Optimizing an antibody Fv against an aryl-sulfate sulfotransferase

The target is an aryl-sulfate sulfotransferase from Alphaproteobacteria, and the sequence shown may be one domain of it.

Target sequence: MIRKHSISLHGHRTSFSLEDAFWQEIRTIADHRQMPIASLIAEIDSNRRPDCNLSSALRLYVLDWLKGTLAS

The starting binder is an antibody Fv, VH and VL, with each chain numbered sequentially from its first residue: VH: QVQLQQPGAELVKPGTSMKLSCKASGYTFKYAQFHWVKQRPGQGLEWIGMINAATGTTKYNENFKSKATLTVDKSSSTAYMQFSSLTSEDSAVYYCVRYGGIKVGGGTDPYYWGQGTTLTVSS VL: DIVLTQSPASLAVSLGQRATISCRASESVTKGSVTFMHWYQQKPGQPPKLLIFRASRLESGIPVRFSGSGSRTDFTLTINPVEADDVATYYCHQDNKKPWTFGSGTKLEIK

A model of the two together, with the target as the first chain:
């Protein structure tokens, strides 16, 4: 199930859509890294390629995390 | 590439305070975490705590909460561990370990261990 | 705290033979779909060196004669065949929960 999420990034409201499975992994990663979920999403957003929207960047981050690789 | 530079050895007297440094280079992002691990001679590894470089947020092993204070200086990309009142029980090798941040070129889990500082507390 | 019980404390193995080291966690080290159990090798005067991460994944540059297996609470590091360069102390490590905890170590020797 895809759900819309809203968070504040750099002082602005930003929204994205993720399947529940990806959202749960993002939450798990943030907990493991001992950081607020908004901070994790900000890190991913600031390092994503210009042609990659935030939702896609989040999915790719989860894929890299599960594969044990974090490609730039 | 990522490197963590720690002083090799420190010799101090009991009862003094001391600050150990861990300078990160080559891959310094504000979202990294710095962990500290103690190893006494001939003994195992003991986690002291961590600090989030971006927020300054810390978490400590309860056994070290009154002994160690973790800080970060973002301008110099250096993590610090300060001891309160050293005793001979504090003699050990202290490792800093960087976790997190974006790793260039992919790879595995991003644990980067410093070479360790051998702290000797002796009268 | 998650207690890691590592065995044996020391192990003597002939060159070319198999060495097996076990690590048992007092509670599951799995969060989400990831198992947060790792294996390190440590030689005197050096920091721990990552061999196996997430229970079974081989770190880049580590020989394939090192392998890890197990799930939930019971884990094994296998070295097969043992070579002279493997003389070291081996530690298991969990980072599923804080505090991080480590096994007490297994000293591997060649007999």
């Amino acid at each position: 199930m895809i759900r819309k999420h809203s968070i504040s990034l750099h002082g602005h409201r930003t929204s994205f859509s993720l399947e529940d499975a990806f959202w749960q992994e993002i939450r798990t990663i943030a907990d493991h890294r001992q950081m607020p979920i908004a901070s994790l999403i900000a890190e991913i957003d600031s390092n994503r390629r210009p042609d990659c929207n935030l939702s896609s960047a989040l999915r790719l981050y989860v894929l890299d995390w599960l594969k044990g690789t974090l490609a730039s | 590439q990522v490197q963590l530079q720690q002083p090799g050895a420190e010799l101090v007297k009991p009862g003094t305070s001391m600050k150990l440094s861990c300078k990160a280079s080559g891959y310094t992002f504000k979202y990294a975490q710095f962990h500290w691990v103690k190893q006494r001679p001939g003994q195992g590894l003991e986690w002291i705590g961590m600090i989030n470089a971006a927020t300054g947020t810390t978490k400590y092993n309860e056994n070290f909460k009154s002994k160690a204070t973790l800080t970060v200086d973002k301008s110099s990309s250096t993590a610090y561990m300060q001891f309160s009142s050293l005793t001979s029980e504090d003699s050990a090798v202290y490792y800093c370990v960087r976790y997190g941040g974006i790793k260039v070129g992919g790879g595995t889990d991003p644990y980067y261990w410093g070479q360790g500082t051998t702290l000797t507390v002796s009268s | 705290d998650i207690v890691l019980t590592q065995s044996p404390a020391s192990l003597a193995v002939s060159l070319g033979q198999r060495a097996t080291i076990s690590c048992r966690a007092s509670e599951s080290v799995t969060k989400g779909s990831v198992t947060f159990m790792h294996w390190y090798q440590q030689k005197p005067g050096q920091p721990p060196k990552l061999l196996i991460f997430r229970a079974s994944r081989l770190e880049s540059g580590i020989p394939v004669r090192f392998s890890g297996s197990g799930s939930r609470t019971d884990f094994t590091l296998t070295i097969n065949p043992v070579e002279a360069d493997d003389v070291a102390t081996y530690y298991c490590h969990q980072d599923n929960k804080k505090p991080w905890t480590f096994g007490s170590g297994t000293k591997l020797e060649i007999k």

The structures described here are computed models, and whether each change strengthens, weakens or preserves binding is likewise a computed judgement, not a measurement.

Judged against the parent, here the starting design, the VH T28N/Y31F variant's hold on the target is predicted to be firmer. Both residues are in CDR-H1. Y31 packs on target E43; F31 packs on E43 and also on A42 and S46. Position 28 has no steady contact before or after. Nearby, VH Y27 gains H-bonds to target E43 and N47, while VL V34 loses its packing on W65. Phenylalanine keeps the ring but drops the polar hydroxyl, which probably suits the packing against A42. The two edits arrive together, so the gain can't be assigned to either alone. This variant becomes the parent.

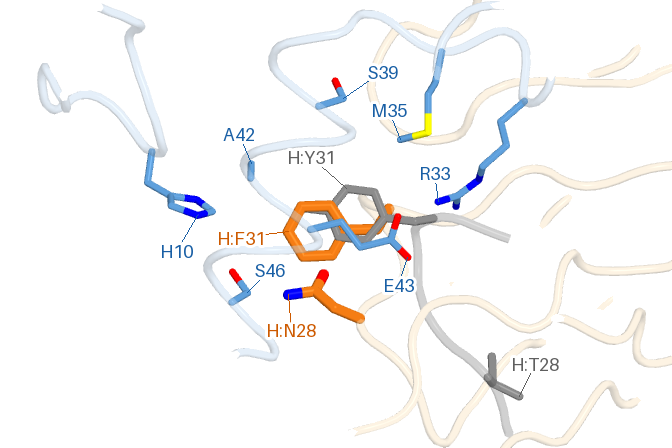
VH T28N/Y31F beside target A42, E43 and S46, with the old side chains in gray, the new ones in orange and the target's residues in blue. Throughout, dashed lines are the polar contacts of just the one model drawn; the text goes by what most predictions agree on, which may be fewer bonds.

Next to be assessed is VH M50Y with VL R54T; the binder is predicted to underperform the parent by a wide margin. In the parent, M50 of CDR-H2 packs on target Q34, and the side chain of R54 in CDR-L2 H-bonds to the backbone of W65. The model doesn't settle on a reliable arrangement for the variant, so its new contacts can't be read. Threonine is shorter than arginine and uncharged, so it may well fail to replace that H-bond, but the tyrosine could be at fault too. The parent stays.

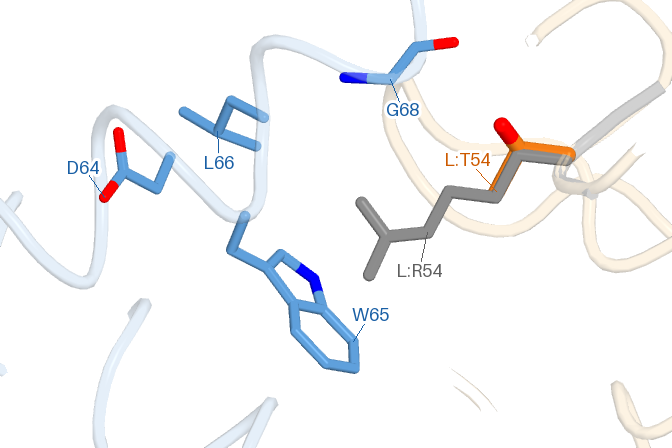
VL R54T near target W65 and G68, with the variant laid onto the earlier design's pose.

A change is made to the binder: VH G101R with VL D95S. The predicted outcome for binding is a decline. G101 is in CDR-H3 and only grazes target E43; D95 is in CDR-L3 and has an equally slight contact with H32. Again the variant has no dependable modelled arrangement. An arginine near E43 might look attractive on charge alone, yet the pair loses ground. One possible reason is bulk, since arginine puts a long side chain where glycine has none. The loss of D95's negative charge may also matter, and nothing here separates the two. The parent is unchanged.

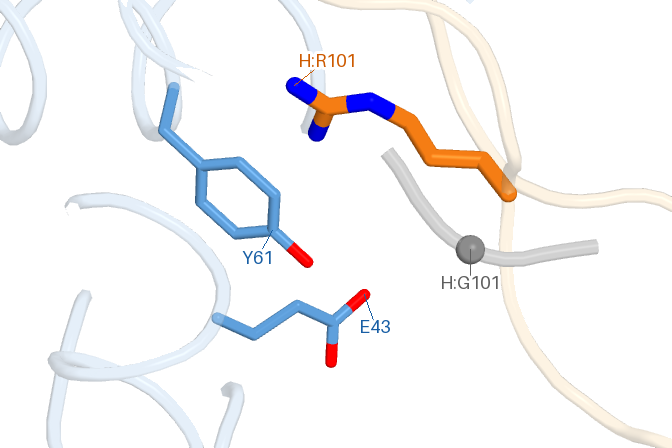
VH G101R close to target E43 and Y61.

All told, the VH F31Q/VL K31S variant is predicted to bind the target much more weakly. These are two different residues that share a number: F31 in CDR-H1 packs on target A42, E43 and S46, while K31 in CDR-L1 lightly touches H32. No trustworthy placement emerges for either replacement. Glutamine is polar and has no ring, so it is a poor substitute for phenylalanine's packing, and this plausibly accounts for much of the loss. The lysine edit can't be excluded as a contributor. The parent carries on as before.

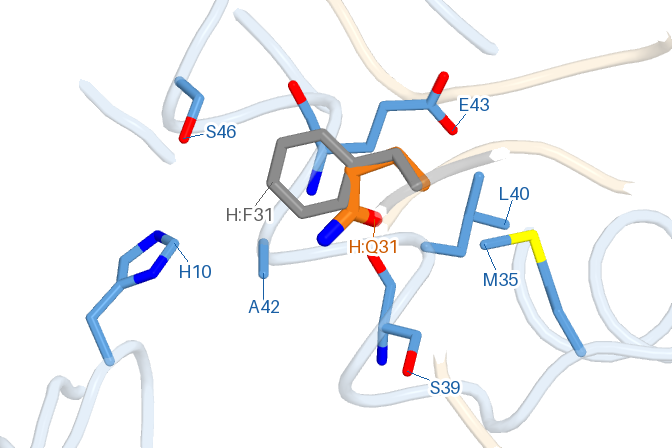
VH F31Q near target A42, E43 and S46, with the variant laid onto the earlier design's pose.

As long as VH T108Y and VL L58F are included, the binder is expected to outbind the parent. T108, in CDR-H3, has no steady target contact. Y108 packs on target W65, and its backbone forms H-bonds with the backbone of T69 and A71. VH V104 also gains packing on R48, A57 and L60, while VH Q33 loses its H-bond to R33 and VH T55 its packing on P36. Position 58, in CDR-L2, touches nothing steadily in either form. Tyrosine's large aromatic ring likely suits the surface of W65, though the paired edit means the credit stays shared. This variant is the new parent.

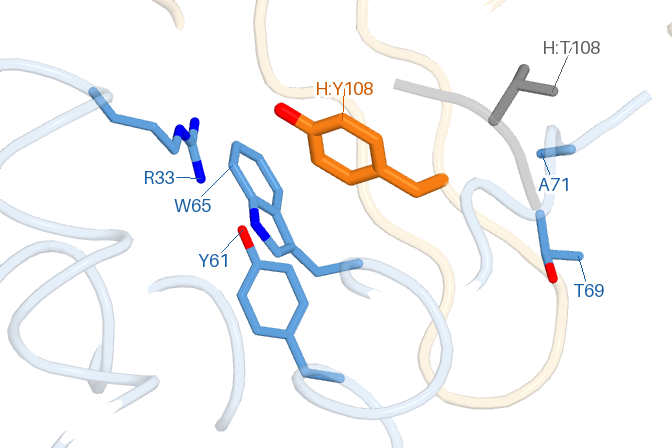
VH T108Y beside target W65, T69 and A71.

Judged against the parent, the VH N52Y/V104Q variant's hold on the target is predicted to be neither firmer nor looser. In CDR-H2, N52 uses its side chain to H-bond to the backbone of target Q34; Y52 gives that up and packs on M35 and S39. In CDR-H3, V104 packs on R48, A57 and L60; Q104 keeps L60, adds R49 and C52, and H-bonds to the backbone of R49. VH I102 also moves from E43 to D64 and W65, while the backbone H-bond from VH G107 to D64 disappears. Contacts are exchanged rather than simply added, which fits a level result. The parent stays.

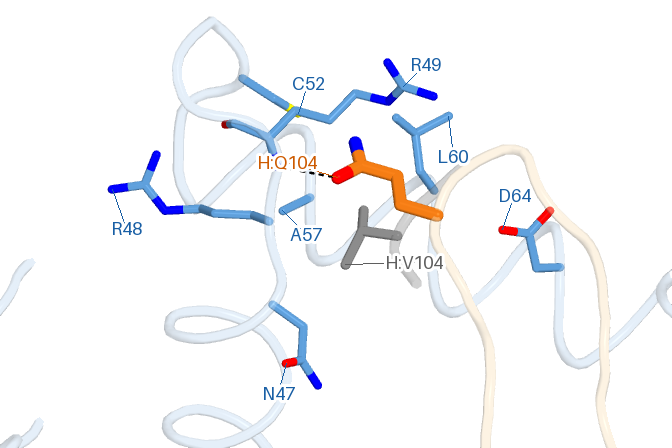
VH V104Q among target R48, R49, C52 and L60.

Assessed next is VH F34M with N52Y; the binder is predicted to underperform the parent. F34 is in CDR-H1 and has no steady target contact as either residue. Y52 again packs on target M35 and S39, now with an H-bond to the backbone of S39. Elsewhere, VH M50 loses its packing on Q34, and the backbones of VH G105 and G107 lose their H-bonds to D64. Those losses may outweigh what Y52 and a new F31 contact with H10 bring. N52Y was neutral in its previous pairing, so suspicion leans toward F34M, but no variant tests it alone. The parent is kept.

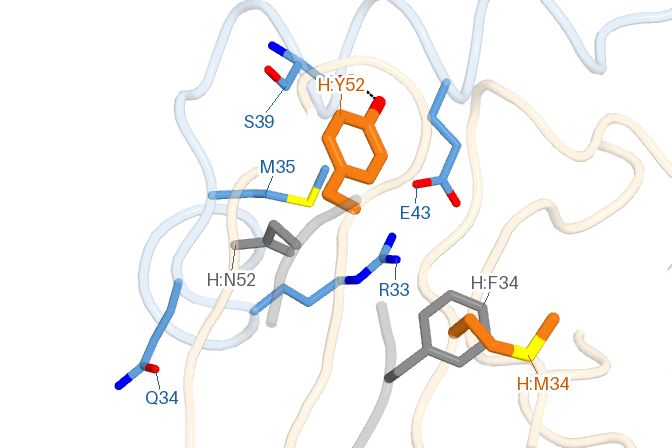
VH F34M/N52Y near target Q34, M35 and S39.

A change is made to the binder: VH V104Q with VL K98I. The predicted outcome for binding is no change. Q104 makes the same contacts as before, with target R49, C52 and L60. In CDR-L3, the side chain of K98 H-bonds to the backbone of H32; I98 can't do this and packs on Q34 instead. VH Q33 regains an H-bond to R33. The lost H-bond may be offset by the new packing and by gains elsewhere. The parent remains in place.

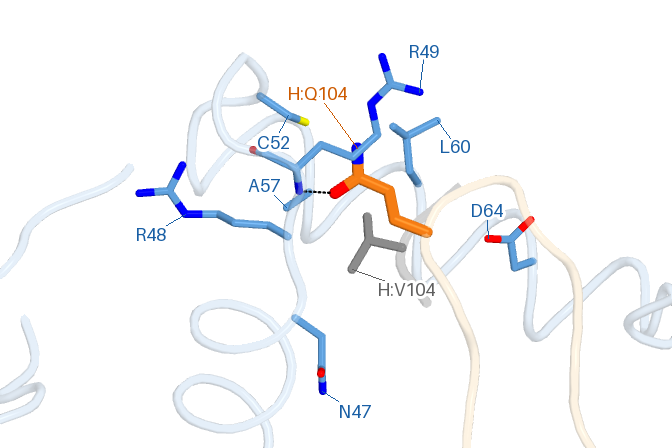
VH V104Q among target R48, R49, C52 and L60.

All told, the VH F31Y/VL K97P variant is predicted to bind the target far more weakly. Y31 still packs on target E43 and S46 and even gains an H-bond to S46, but it loses A42. K97, in CDR-L3, has no steady target contact, and neither does P97. Beside it, the backbone H-bond from VL D95 to H32 is lost, while VL N96 gains one to the same residue. The contacts alone don't explain so large a drop. Proline restricts the backbone, so K97P may disturb the loop, but the return of tyrosine at VH 31 could also contribute. The parent is not replaced.

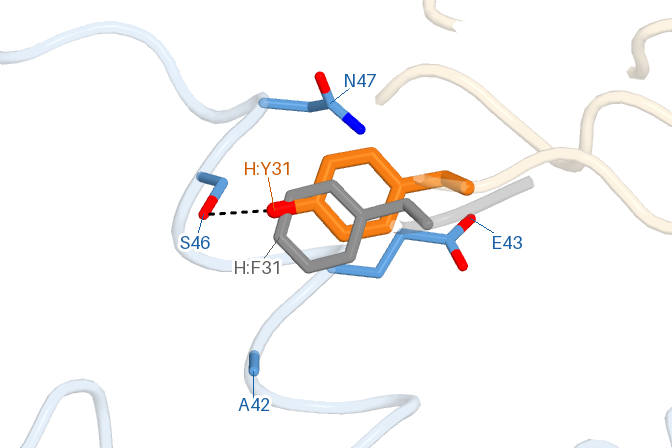
VH F31Y beside target A42, E43 and S46.

As long as VH I102P is included, the binder is expected to outbind the parent. This is a single edit, so the predicted gain belongs to it. In CDR-H3, I102 packs on target E43 and Y61; P102 keeps Y61 and exchanges E43 for D64 and W65. VH V104 loses its packing on R48, and the backbone of VH G107 its H-bond to D64. Proline's compact nonpolar ring probably does better against the aromatic pair Y61 and W65 than isoleucine does near charged E43. This variant becomes the parent.

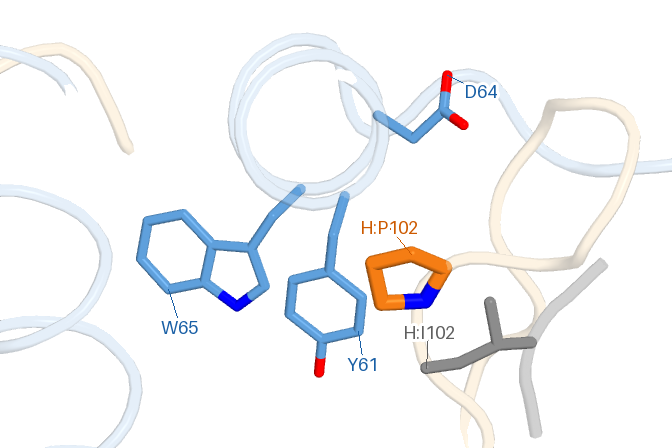
VH I102P near target Y61, D64 and W65, with the old binder laid onto the new pose.

Judged against the parent, the VH Q33E/V104Q variant's hold on the target is predicted to be about as firm. In CDR-H1, the side chain of Q33 H-bonds to the backbone of target R33; E33 forms a salt bridge with R33, as opposite charges allow. Q104 now H-bonds to the backbone of I44 and packs on R48 and Y61. Against this, VH M50 loses its packing on Q34, VH N52 its H-bond to Q34, and VL K98 its H-bond to H32. The new salt bridge may be paid for by those losses. The parent stays.

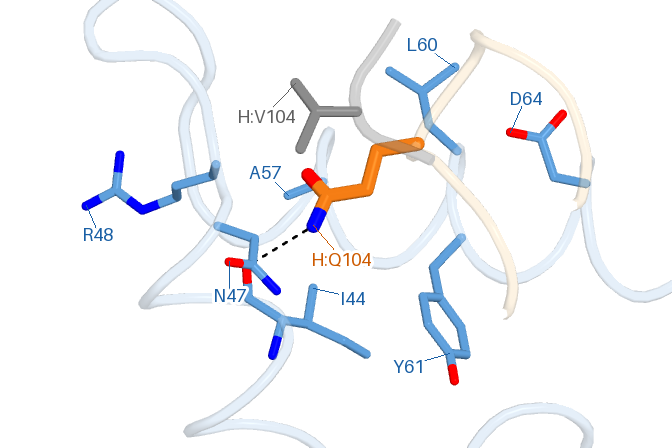
VH V104Q near target I44, R48 and Y61, with the old binder laid onto the new pose.

Assessed VL V34I; the binder is predicted to perform like the parent. V34, in CDR-L1, packs on target W65. The slightly larger I34 keeps that contact and reaches L66, and the backbone of VH G107 regains its H-bond to D64. Both side chains are nonpolar, so the edit changes the chemistry little, and the extra contact brings no visible benefit. The parent is unchanged.

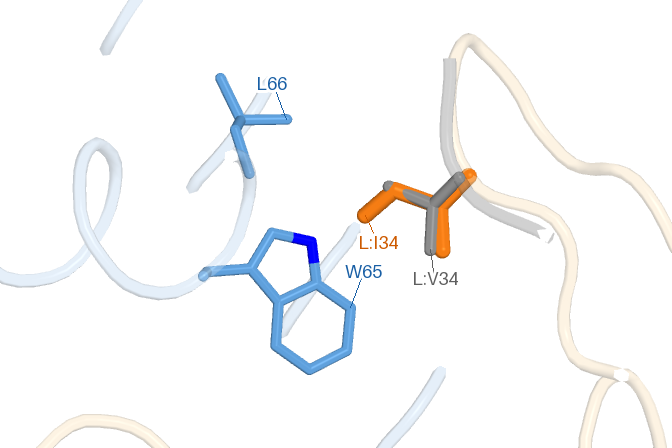
VL V34I against target W65 and L66.

A change is made to the binder: VL F53T. The predicted outcome for binding is a steep decline. F53 is a framework residue, yet it packs on target G68 and L70; T53 keeps only L70. The effects spread, with VH P102 leaving D64 and W65 for E43 and I44, and VH Y108 losing its backbone H-bond with A71. Threonine is smaller and has no ring, so it likely covers this nonpolar patch poorly. With one edit, the loss is clearly tied to this position. The parent stays.

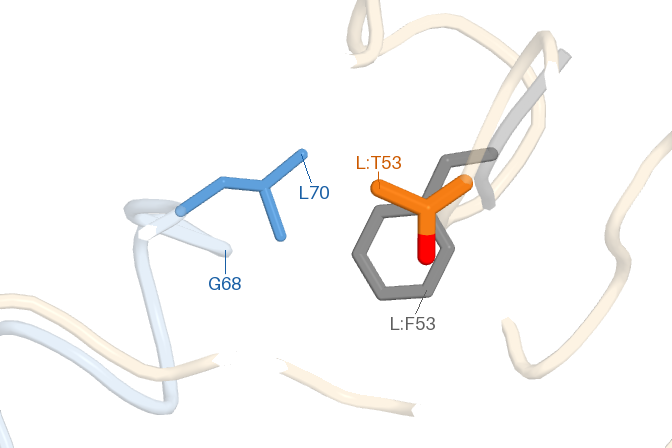
VL F53T beside target G68 and L70.

All told, the VH N52Y/V104Q variant, a pair already seen in an earlier parent, is predicted to bind the target no differently. Y52 gives up the H-bond to the backbone of target Q34, packs on M35 and H-bonds to E43. V104 packs on N47, whereas Q104 packs on Y61 and H-bonds to the backbone of I44. As before, contacts appear to be traded at roughly equal value. The parent is retained.

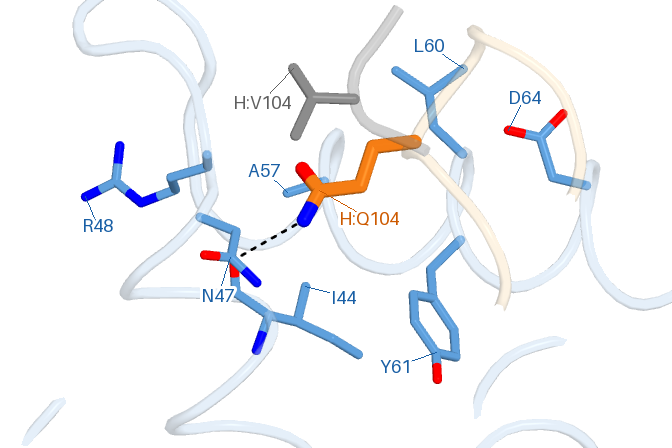
VH V104Q near target I44, N47 and Y61, with the old binder laid onto the new pose.

As long as VH K59Y and Y108S are included, the binder is expected to underperform the parent badly. In CDR-H2, K59 packs on target Q34, and so does Y59. In CDR-H3, Y108 packs on W65 and G68 and pairs through its backbone with T69 and A71; S108 makes no steady contact. The whole binder shifts, and VH P102 again leaves D64 and W65. Serine has no ring to set against W65, so Y108S is the likelier cause, though K59Y isn't cleared. The parent stands.

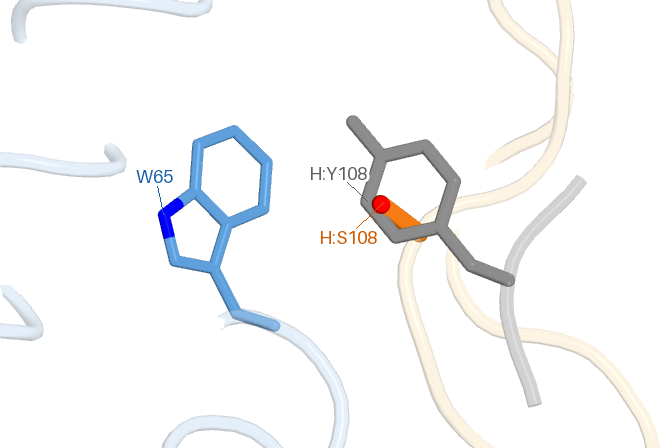
VH Y108S near target W65, with the old binder laid onto the new pose.

The best design is therefore the I102P variant, which carries VH T28N, Y31F, I102P and T108Y and VL L58F, and is predicted to bind far better than the starting design: VH: QVQLQQPGAELVKPGTSMKLSCKASGYNFKFAQFHWVKQRPGQGLEWIGMINAATGTTKYNENFKSKATLTVDKSSSTAYMQFSSLTSEDSAVYYCVRYGGPKVGGGYDPYYWGQGTTLTVSS VL: DIVLTQSPASLAVSLGQRATISCRASESVTKGSVTFMHWYQQKPGQPPKLLIFRASRFESGIPVRFSGSGSRTDFTLTINPVEADDVATYYCHQDNKKPWTFGSGTKLEIK

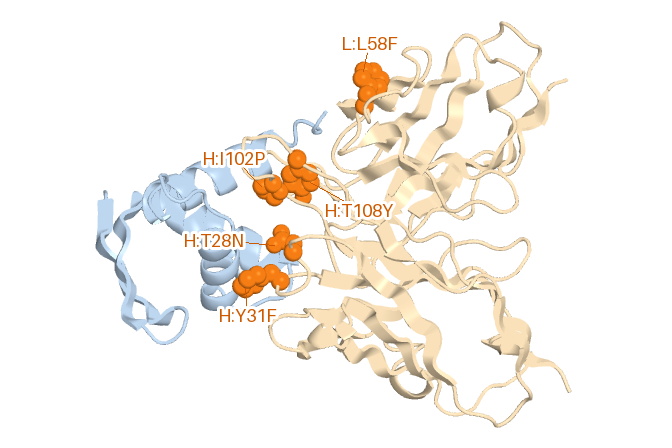
The whole final complex, with the target in pale blue, the binder in pale orange and the side chains that differ from the start as orange spheres.

What this target wants, as far as the predictions go, is nonpolar and aromatic packing around W65 and its neighbors, with well-placed H-bonds at the edges. Two positions are tested singly. VH 102 favors proline over isoleucine, against target Y61, D64 and W65. VL 53 needs its phenylalanine on G68 and L70, and threonine there is costly. VH 108 favors tyrosine, on W65 and beside T69 and A71; both threonine and serine look worse, though always alongside a second edit. VH 31 favors phenylalanine against A42, E43 and S46. Glutamine and tyrosine both do worse in its place, again only in pairs.

Other positions tolerate more. VH 104 accepts valine or glutamine in every pairing tried. VH 52 accepts asparagine or tyrosine when paired with V104Q, VH 33 accepts glutamine or glutamate near target R33, and VL 34 accepts valine or isoleucine on W65. VL 98 can apparently exchange lysine for isoleucine. It is safer to keep VH M50 on Q34 and VL R54 on the backbone of W65, since changing them together is predicted to be very costly. The predictions also advise caution with arginine at VH 101, serine at VL 95, methionine at VH 34 and proline at VL 97, although each was tried only with a partner. Finally, a new contact is not a gain in itself: several variants add an H-bond or a salt bridge, lose contacts elsewhere, and end up level or worse.